# Tuning a nanobody against an EthD family reductase

The target was an EthD family reductase from Arcobacter arenosus, and the binder was a 121-residue nanobody. Residues are numbered sequentially along each chain, not by an antibody scheme.

Target sequence: MVRVSILYPNGEDIKFDMDYYLDTHIPMAGELIGDVLKGSNIDYGLANAIPGQEIPYVVMTHLTFESVEAFQEAFTPHADKIMNDLPNFTNSNPIIQISKVKI

Starting nanobody: EVQLVESGGGLVQAGGSLRLSCAASGRTDDIYSIGWFRQAPGKERTFVARIMLILGITYYADSVKGRFTISRDNAKNTVYLQMNSLKPEDTAIYYCAAKLLFSKTEEYDYWGQGTQVTVSS

In silico complex, binder last:
Amino acid sequence: MVRVSILYPNGEDIKFDMDYYLDTHIPMAGELIGDVLKGSNIDYGLANAIPGQEIPYVVMTHLTFESVEAFQEAFTPHADKIMNDLPNFTNSNPIIQISKVKI
Amino acid sequence: EVQLVESGGGLVQAGGSLRLSCAASGRTDDIYSIGWFRQAPGKERTFVARIMLILGITYYADSVKGRFTISRDNAKNTVYLQMNSLKPEDTAIYYCAAKLLFSKTEEYDYWGQGTQVTVSS
Repeated sequence: MVRVSILYPNGEDIKFDMDYYLDTHIPMAGELIGDVLKGSNIDYGLANAIPGQEIPYVVMTHLTFESVEAFQEAFTPHADKIMNDLPNFTNSNPIIQISKVKI
Repeated sequence: EVQLVESGGGLVQAGGSLRLSCAASGRTDDIYSIGWFRQAPGKERTFVARIMLILGITYYADSVKGRFTISRDNAKNTVYLQMNSLKPEDTAIYYCAAKLLFSKTEEYDYWGQGTQVTVSS
């Protein structure tokens, strides 16, 4: 199992339309990727663990796949459609990390 | 603004190899994709290869699959096109182009000046 983490950095001028993300973007991406996606979690930033510090990410999305290859095969045909939708909900340039799930 | 500079073109015999470089400077943080295009004399510019920088996903024209490899040097804002098994029909001016993540156009936003590749038989 691998986890694809899409991390949207926070910042003074950062905007994120969570309603569009949840109601339009995520359903569109999920339909295109299909059953290869094994799990998803979406988090809206609440607080920095260090008091007085700004949150580093406004939104974090975590997607689970059986393998890196499964993710790449499912995402690659739709990458342009999914990524070109980003301006409709955010101006944050996401950081994407693929991790091995340990538990 | 983004500036793109191609290098690595030249004359090579059929079956040979060349490596093109595309160096990006300026506001590079917003670049979504860098691609290579080519234009033979009297022909329209055609797609060769591109890399989606955020995920490293690569796309190739059918005519170059298995022979050309696009890659990125993360440290230098540089994208490479490794061209192997070159054929005379690969002769063209090769341009690199960048598309910004938040651009609403389908066109590439910035273009380099081009580098000549000539493959002799």

The nanobody sat against a helical stretch of the target and the loop and strand that follow it. In CDR2, Ile54, Leu55 and Ile57 covered a hydrophobic patch that included the target's Phe75, Met83 and Ile96. The binder's Arg50 and Tyr32 both engaged the target's Asp80, while Leu101 and Phe102 in CDR3 lay along the target from Leu86 to Asn93.

All structures and outcomes here are predictions from a model, and none was checked by experiment. Each round mutated the best nanobody so far, called the reference.

## 1. Y59H

Y59H in CDR2 was far inferior by the score, and left no reliable pose. Tyr59 had rested on the target's Thr76 and hydrogen-bonded to its backbone. The shorter histidine probably could not reach as far.

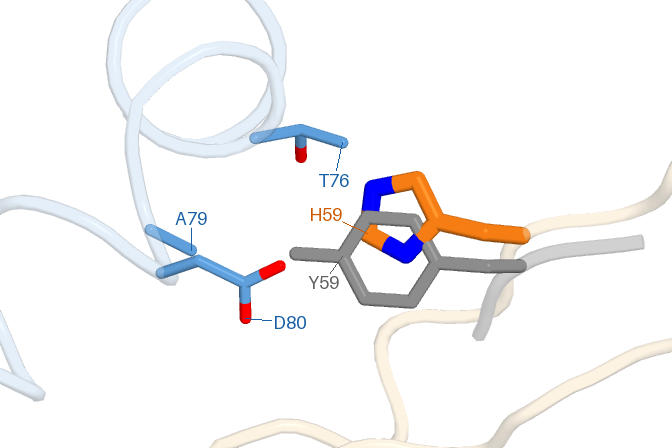
Y59H near the target's Thr76, Ala79 and Asp80, with the old side chain gray, the new one orange and target residues blue. Only one of the repeated predictions is pictured each time, with dashes for its possible hydrogen bonds; a bond that most other predictions lack is treated as absent in the text.

## 2. Y32F, K99S and L101F

Together, Y32F, K99S and L101F were far inferior, and their placement was uncertain. Phenylalanine at 32 lacks the hydroxyl that had bonded to the target's Asp80, a plausible cost. However, Leu101 had also packed against the target's Leu86 and Asn93, and Lys99 had grazed Asn84, so the cause was not isolated.

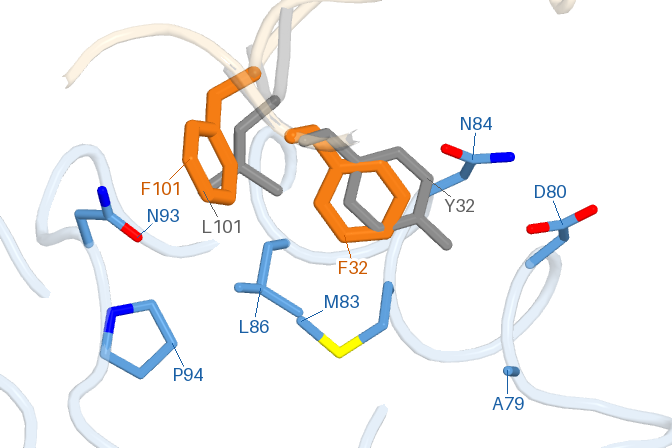
Y32F and L101F overlaid on the earlier pose, near the target's Asp80, Leu86 and Asn93.

## 3. I54V

By the score, I54V was far inferior. Ile54 had nestled against the target's Met83, Pro94 and Ile96. Valine is just one carbon smaller, yet no dependable pose emerged, suggesting that this patch needed the extra reach.

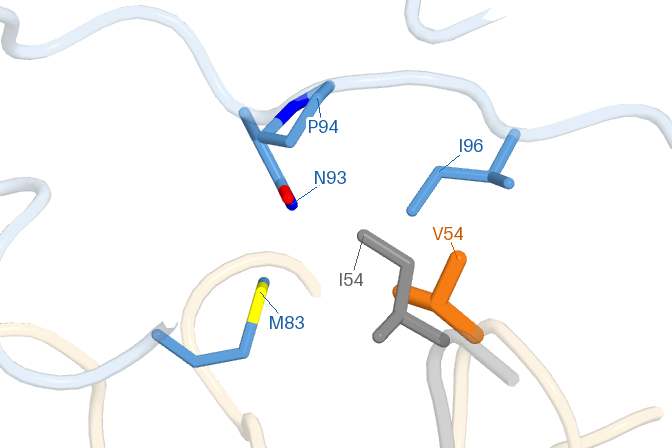
I54V overlaid on the earlier pose, beside the target's Met83, Pro94 and Ile96.

## 4. Y32R, M52F and I57L

The combination of Y32R, M52F and I57L proved far inferior, with no convincing fit. Arginine might have paired with the target's Asp80, but it gave up the ring that lay on Met83. The other mutations reshaped side chains that had touched the target's Ala79 (position 52) and Phe75 and Thr76 (position 57).

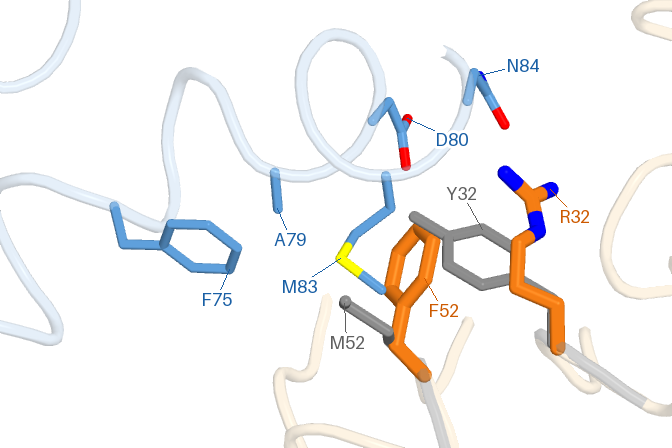
Y32R and M52F overlaid on the earlier pose, near the target's Ala79, Asp80 and Met83.

## 5. L55I

L55I came out far inferior, and the model could not settle on a pose. Leu55 had leaned on the target's Phe75 and Ile96. Isoleucine is the same size but branches nearer the backbone, so shape probably mattered here as well as hydrophobicity.

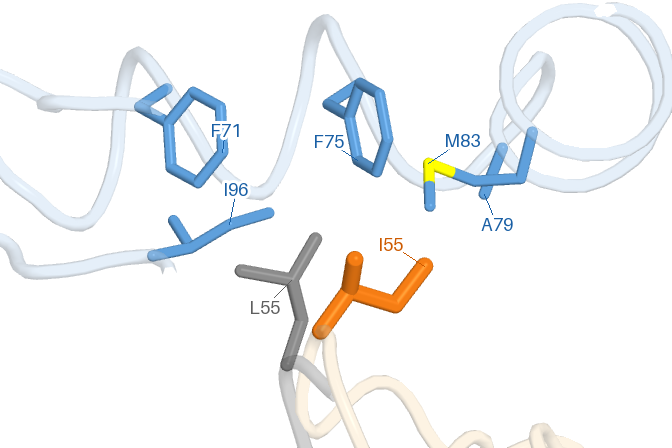
L55I overlaid on the earlier pose, by the target's Phe75 and Ile96.

## 6. Y32S, M52Y and F102G

A variant with Y32S, M52Y and F102G was far inferior by the score and could not be placed reliably. It removed one ring from the target's Met83 and another from Pro87 and the adjoining loop, while adding bulk beside Ala79. Any of these changes could have hurt.

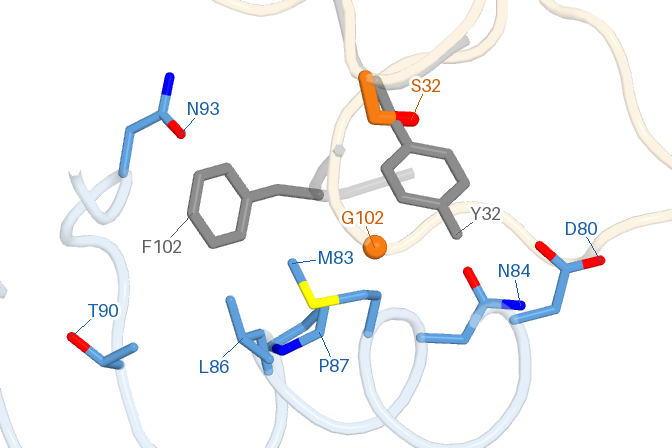
F102G and Y32S overlaid on the earlier pose, near the target's Asp80, Met83 and Pro87.

## 7. R50H

On its own, R50H was far inferior, with the binding mode left unresolved. Arg50 had formed a salt bridge with the target's Asp80. Histidine, shorter and mostly neutral, was unlikely to preserve it.

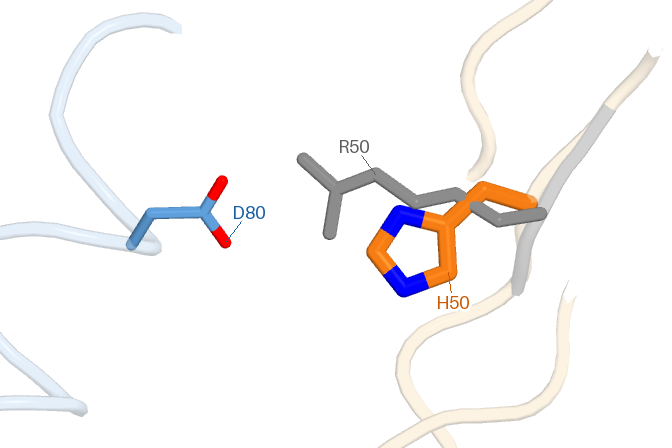
R50H overlaid on the earlier pose, opposite the target's Asp80.

## 8. L55F

L55F was superior by the score and became the reference. Phenylalanine kept the leucine's contacts with the target's Phe75 and Ile96 and also reached Phe71, probably filling this aromatic patch better. Elsewhere, the binder's Lys104 gained a contact with Pro87, while Ile54 lost Pro94 and Leu101 lost Asn93.

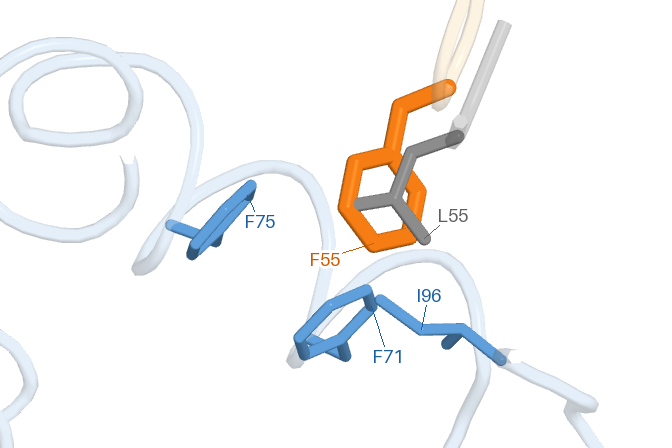
L55F among the target's Phe71, Phe75 and Ile96.

## 9. I54W, F55Y and K104I

Combining I54W, F55Y and K104I gave a far inferior design with no trustworthy pose. Tryptophan may have been too bulky beside the target's Ile96, and tyrosine brought a polar hydroxyl to the greasy patch around Phe71. The Lys104 contact with the target's Pro87 was disturbed as well.

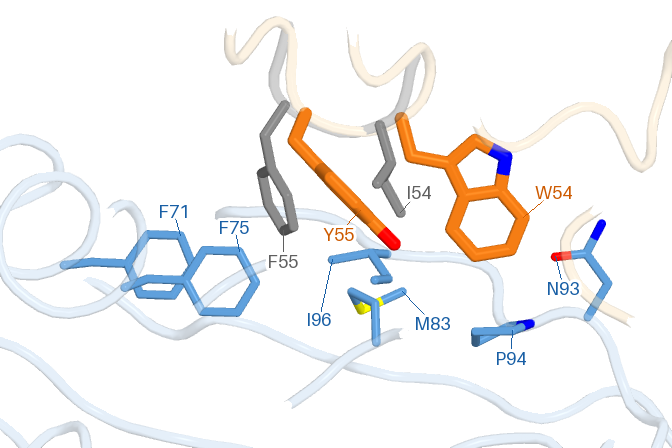
F55Y and I54W overlaid on the earlier pose, near the target's Phe71, Phe75 and Ile96.

## 10. Y32V and R50H

The pair Y32V and R50H was far inferior, and its position on the target was unclear. It replaced both residues that had bonded to the target's Asp80. R50H had already been damaging alone, so this said little about valine.

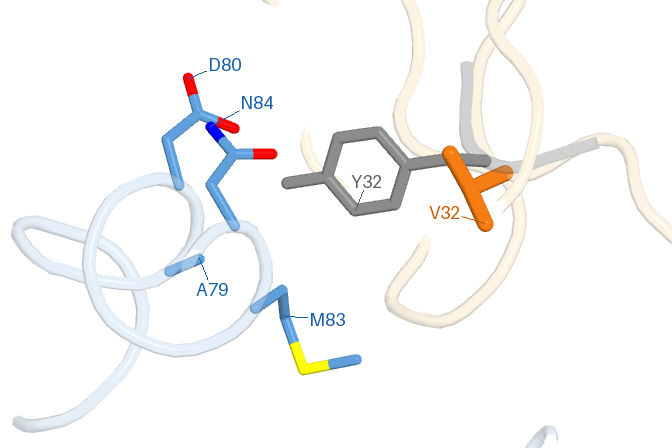
Y32V overlaid on the earlier pose, near the target's Asp80 and Met83.

## 11. D29T, Y59R and F102Y

With D29T, Y59R and F102Y, the design was far inferior by the score and lacked a credible pose. Asp29 had bonded to the target's Asn93 through a backbone hydrogen bond, Tyr59 now only brushed the helix, and Phe102 had covered Pro87 and the loop. These contacts did not single out a cause.

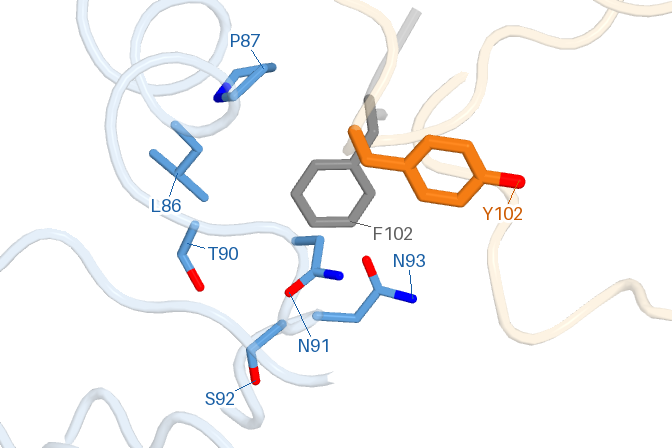
F102Y beside the target's Pro87, Asn91, Ser92 and Asn93.

## 12. Y32F and K104F

Y32F with K104F was far inferior, leaving the docking in doubt. Once more the hydroxyl facing the target's Asp80 was gone, although swapping lysine for a rigid ring at the target's Pro87 could also have contributed.

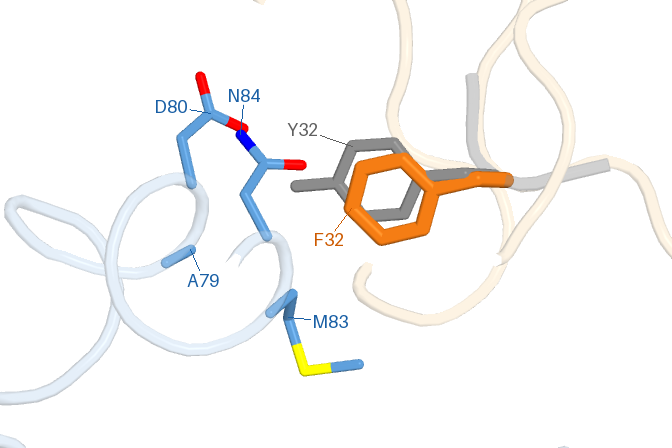
Y32F overlaid on the earlier pose, near the target's Asp80 and Met83.

## 13. F55T and F102Y

The score rated F55T plus F102Y far inferior, and no firm pose was found. Small, polar threonine was unlikely to cover the target's Phe71, Phe75 and Ile96. Tyrosine also added a hydroxyl to the ring lying along the target's loop.

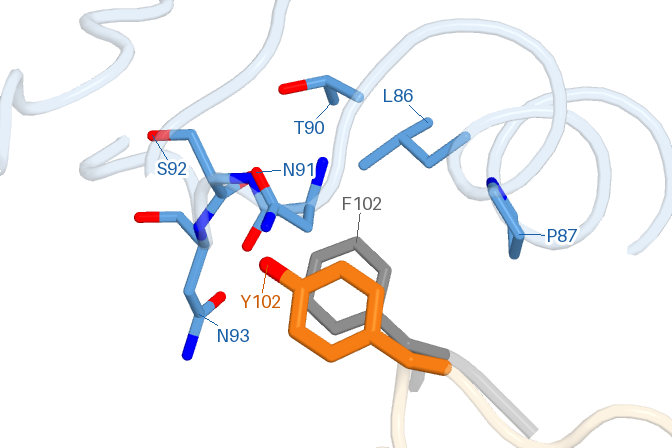
F102Y overlaid on the earlier pose, by the target's Pro87 and Asn91 to Asn93.

## 14. D30S, M52I and F102L

D30S, M52I and F102L were far superior by the score, and all were carried into the new reference. Leu102 still lay along the target's Asn91 to Asn93, but touched Leu86 instead of Pro87. Ser30 gave up the aspartate's hydrogen bond to Asn93, and Ile52 only skimmed Ala79 and Asp80.

The wider interface shifted too. The binder's Tyr32 gained hydrogen bonds to the backbone of the target's Ala79 and Asp80, and Ile54 reached Phe75. Ile54 and Phe55 left Ile96, and Asp29 lost its bond to Asn93. The nanobody may have seated better on the helix, though no single mutation could be credited.

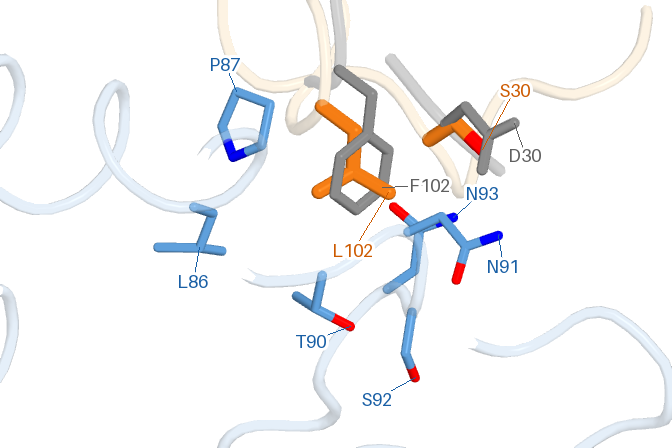
F102L and D30S near the target's Leu86 and Asn91 to Asn93.

## 15. F55L and L102F

Restoring two original residues, F55L and L102F, was far inferior. Leu55 touched the target's Phe75 and Ile96 but missed Phe71, Gln72 and Ile98, while Phe102 regained Pro87. Some early contacts returned, including the Tyr59 bond to the target's Thr76, but Tyr32 lost its bonds to the helix backbone. The earlier seating appeared to be the less favorable one.

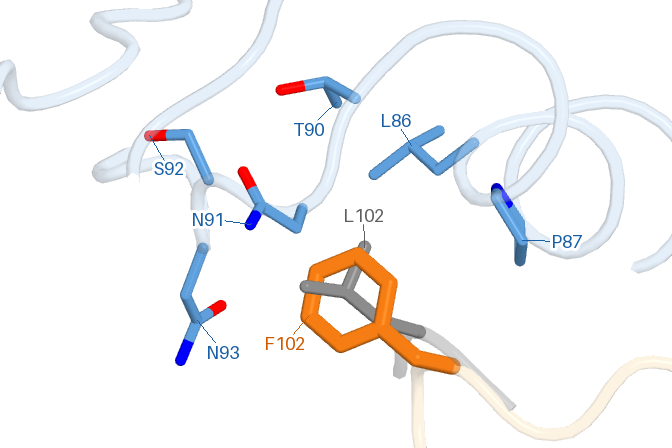
L102F beside the target's Leu86, Pro87 and Asn91 to Asn93.

## 16. S30T and L101T

S30T and L101T together were superior by the score, and became the reference. Thr30 packed against the target's Asn93, which serine had hardly reached, perhaps thanks to its extra methyl group. Thr101 traded the leucine's packing on Leu86 and Pro94 for glancing contacts. Either mutation could have supplied the gain.

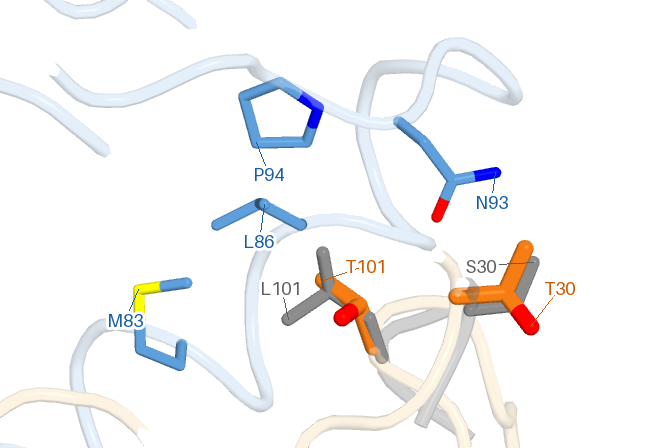
L101T and S30T near the target's Leu86, Asn93 and Pro94.

## 17. I54A, K99G and T101I

The set I54A, K99G and T101I was far inferior, with no well-defined pose. Alanine removed most of the side chain lying on the target's Phe75 and Met83, a likely cost given the I54V result. Lys99 and Thr101 had touched the target only lightly.

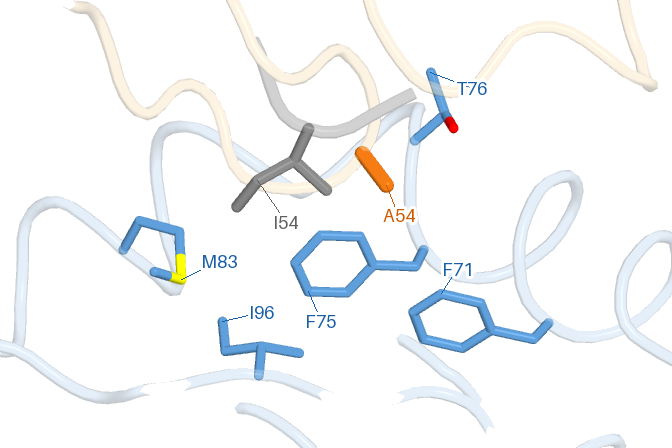
I54A overlaid on the earlier pose, near the target's Phe75 and Met83.

## 18. F55I, T101L and L102F

By the score, F55I, T101L and L102F were far inferior. Ile55 kept the target's Phe71 and Phe75 but exchanged Gln72 and Ile98 for Ile96. Leu101 met Asn93, and Phe102 gained Pro87 while leaving Leu86 and Ser92. Tyr32 lost its bond to the Asp80 backbone, in a shift resembling round 15.

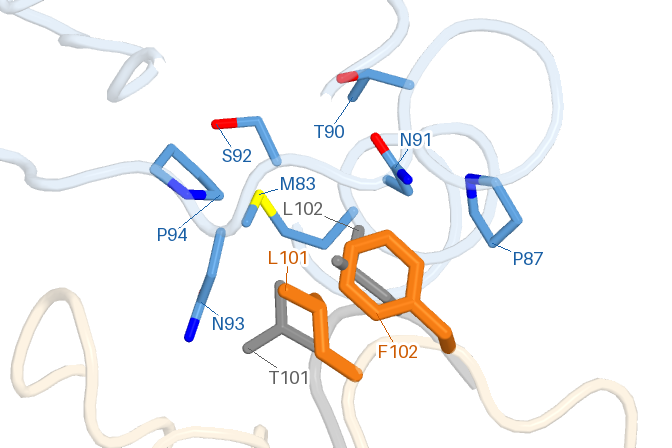
L102F and T101L near the target's Pro87, Asn91 and Asn93.

## What this target wants

The best design came from round 16 and carried D30T, M52I, L55F, L101T and F102L. It was far superior to the start by the score, and its interface was predicted with confidence.

Final nanobody: EVQLVESGGGLVQAGGSLRLSCAASGRTDTIYSIGWFRQAPGKERTFVARIILIFGITYYADSVKGRFTISRDNAKNTVYLQMNSLKPEDTAIYYCAAKLTLSKTEEYDYWGQGTQVTVSS

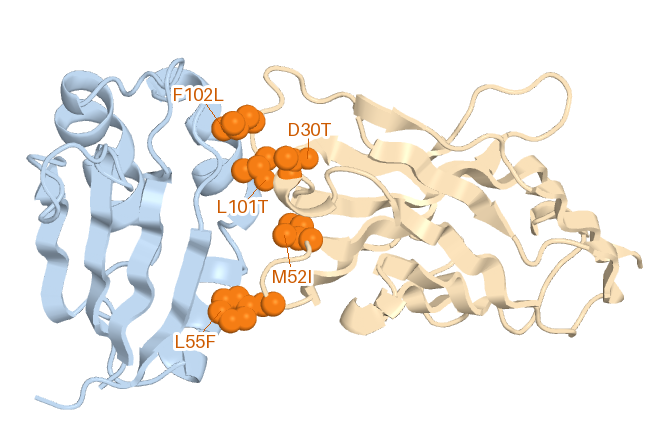
The final complex, with the target pale blue, the binder pale orange and side chains that differ from the start as orange spheres.

The predictions favor a hydrophobic CDR2 against the target's helix: phenylalanine at 55 on Phe71, Gln72, Phe75 and Ile98, isoleucine at 54 on Phe75 and Met83, and isoleucine at 57 on Thr76. They also favor the binder's Arg50 and Tyr32 as partners for the target's Asp80, although Tyr32 was only ever changed alongside other residues.

Toward the target's loop, they favor leucine at 102 by Leu86 and Asn91 to Asn93, threonine at 30 on Asn93, a lightly touching threonine at 101, and lysine at 104 on Pro87. That evidence also comes from combined mutations.

The clearest things to avoid, according to the predictions, are shortening Ile54, putting isoleucine at 55, and replacing Arg50 or Tyr59 with histidine. Even conservative swaps could unsettle the modelled interface.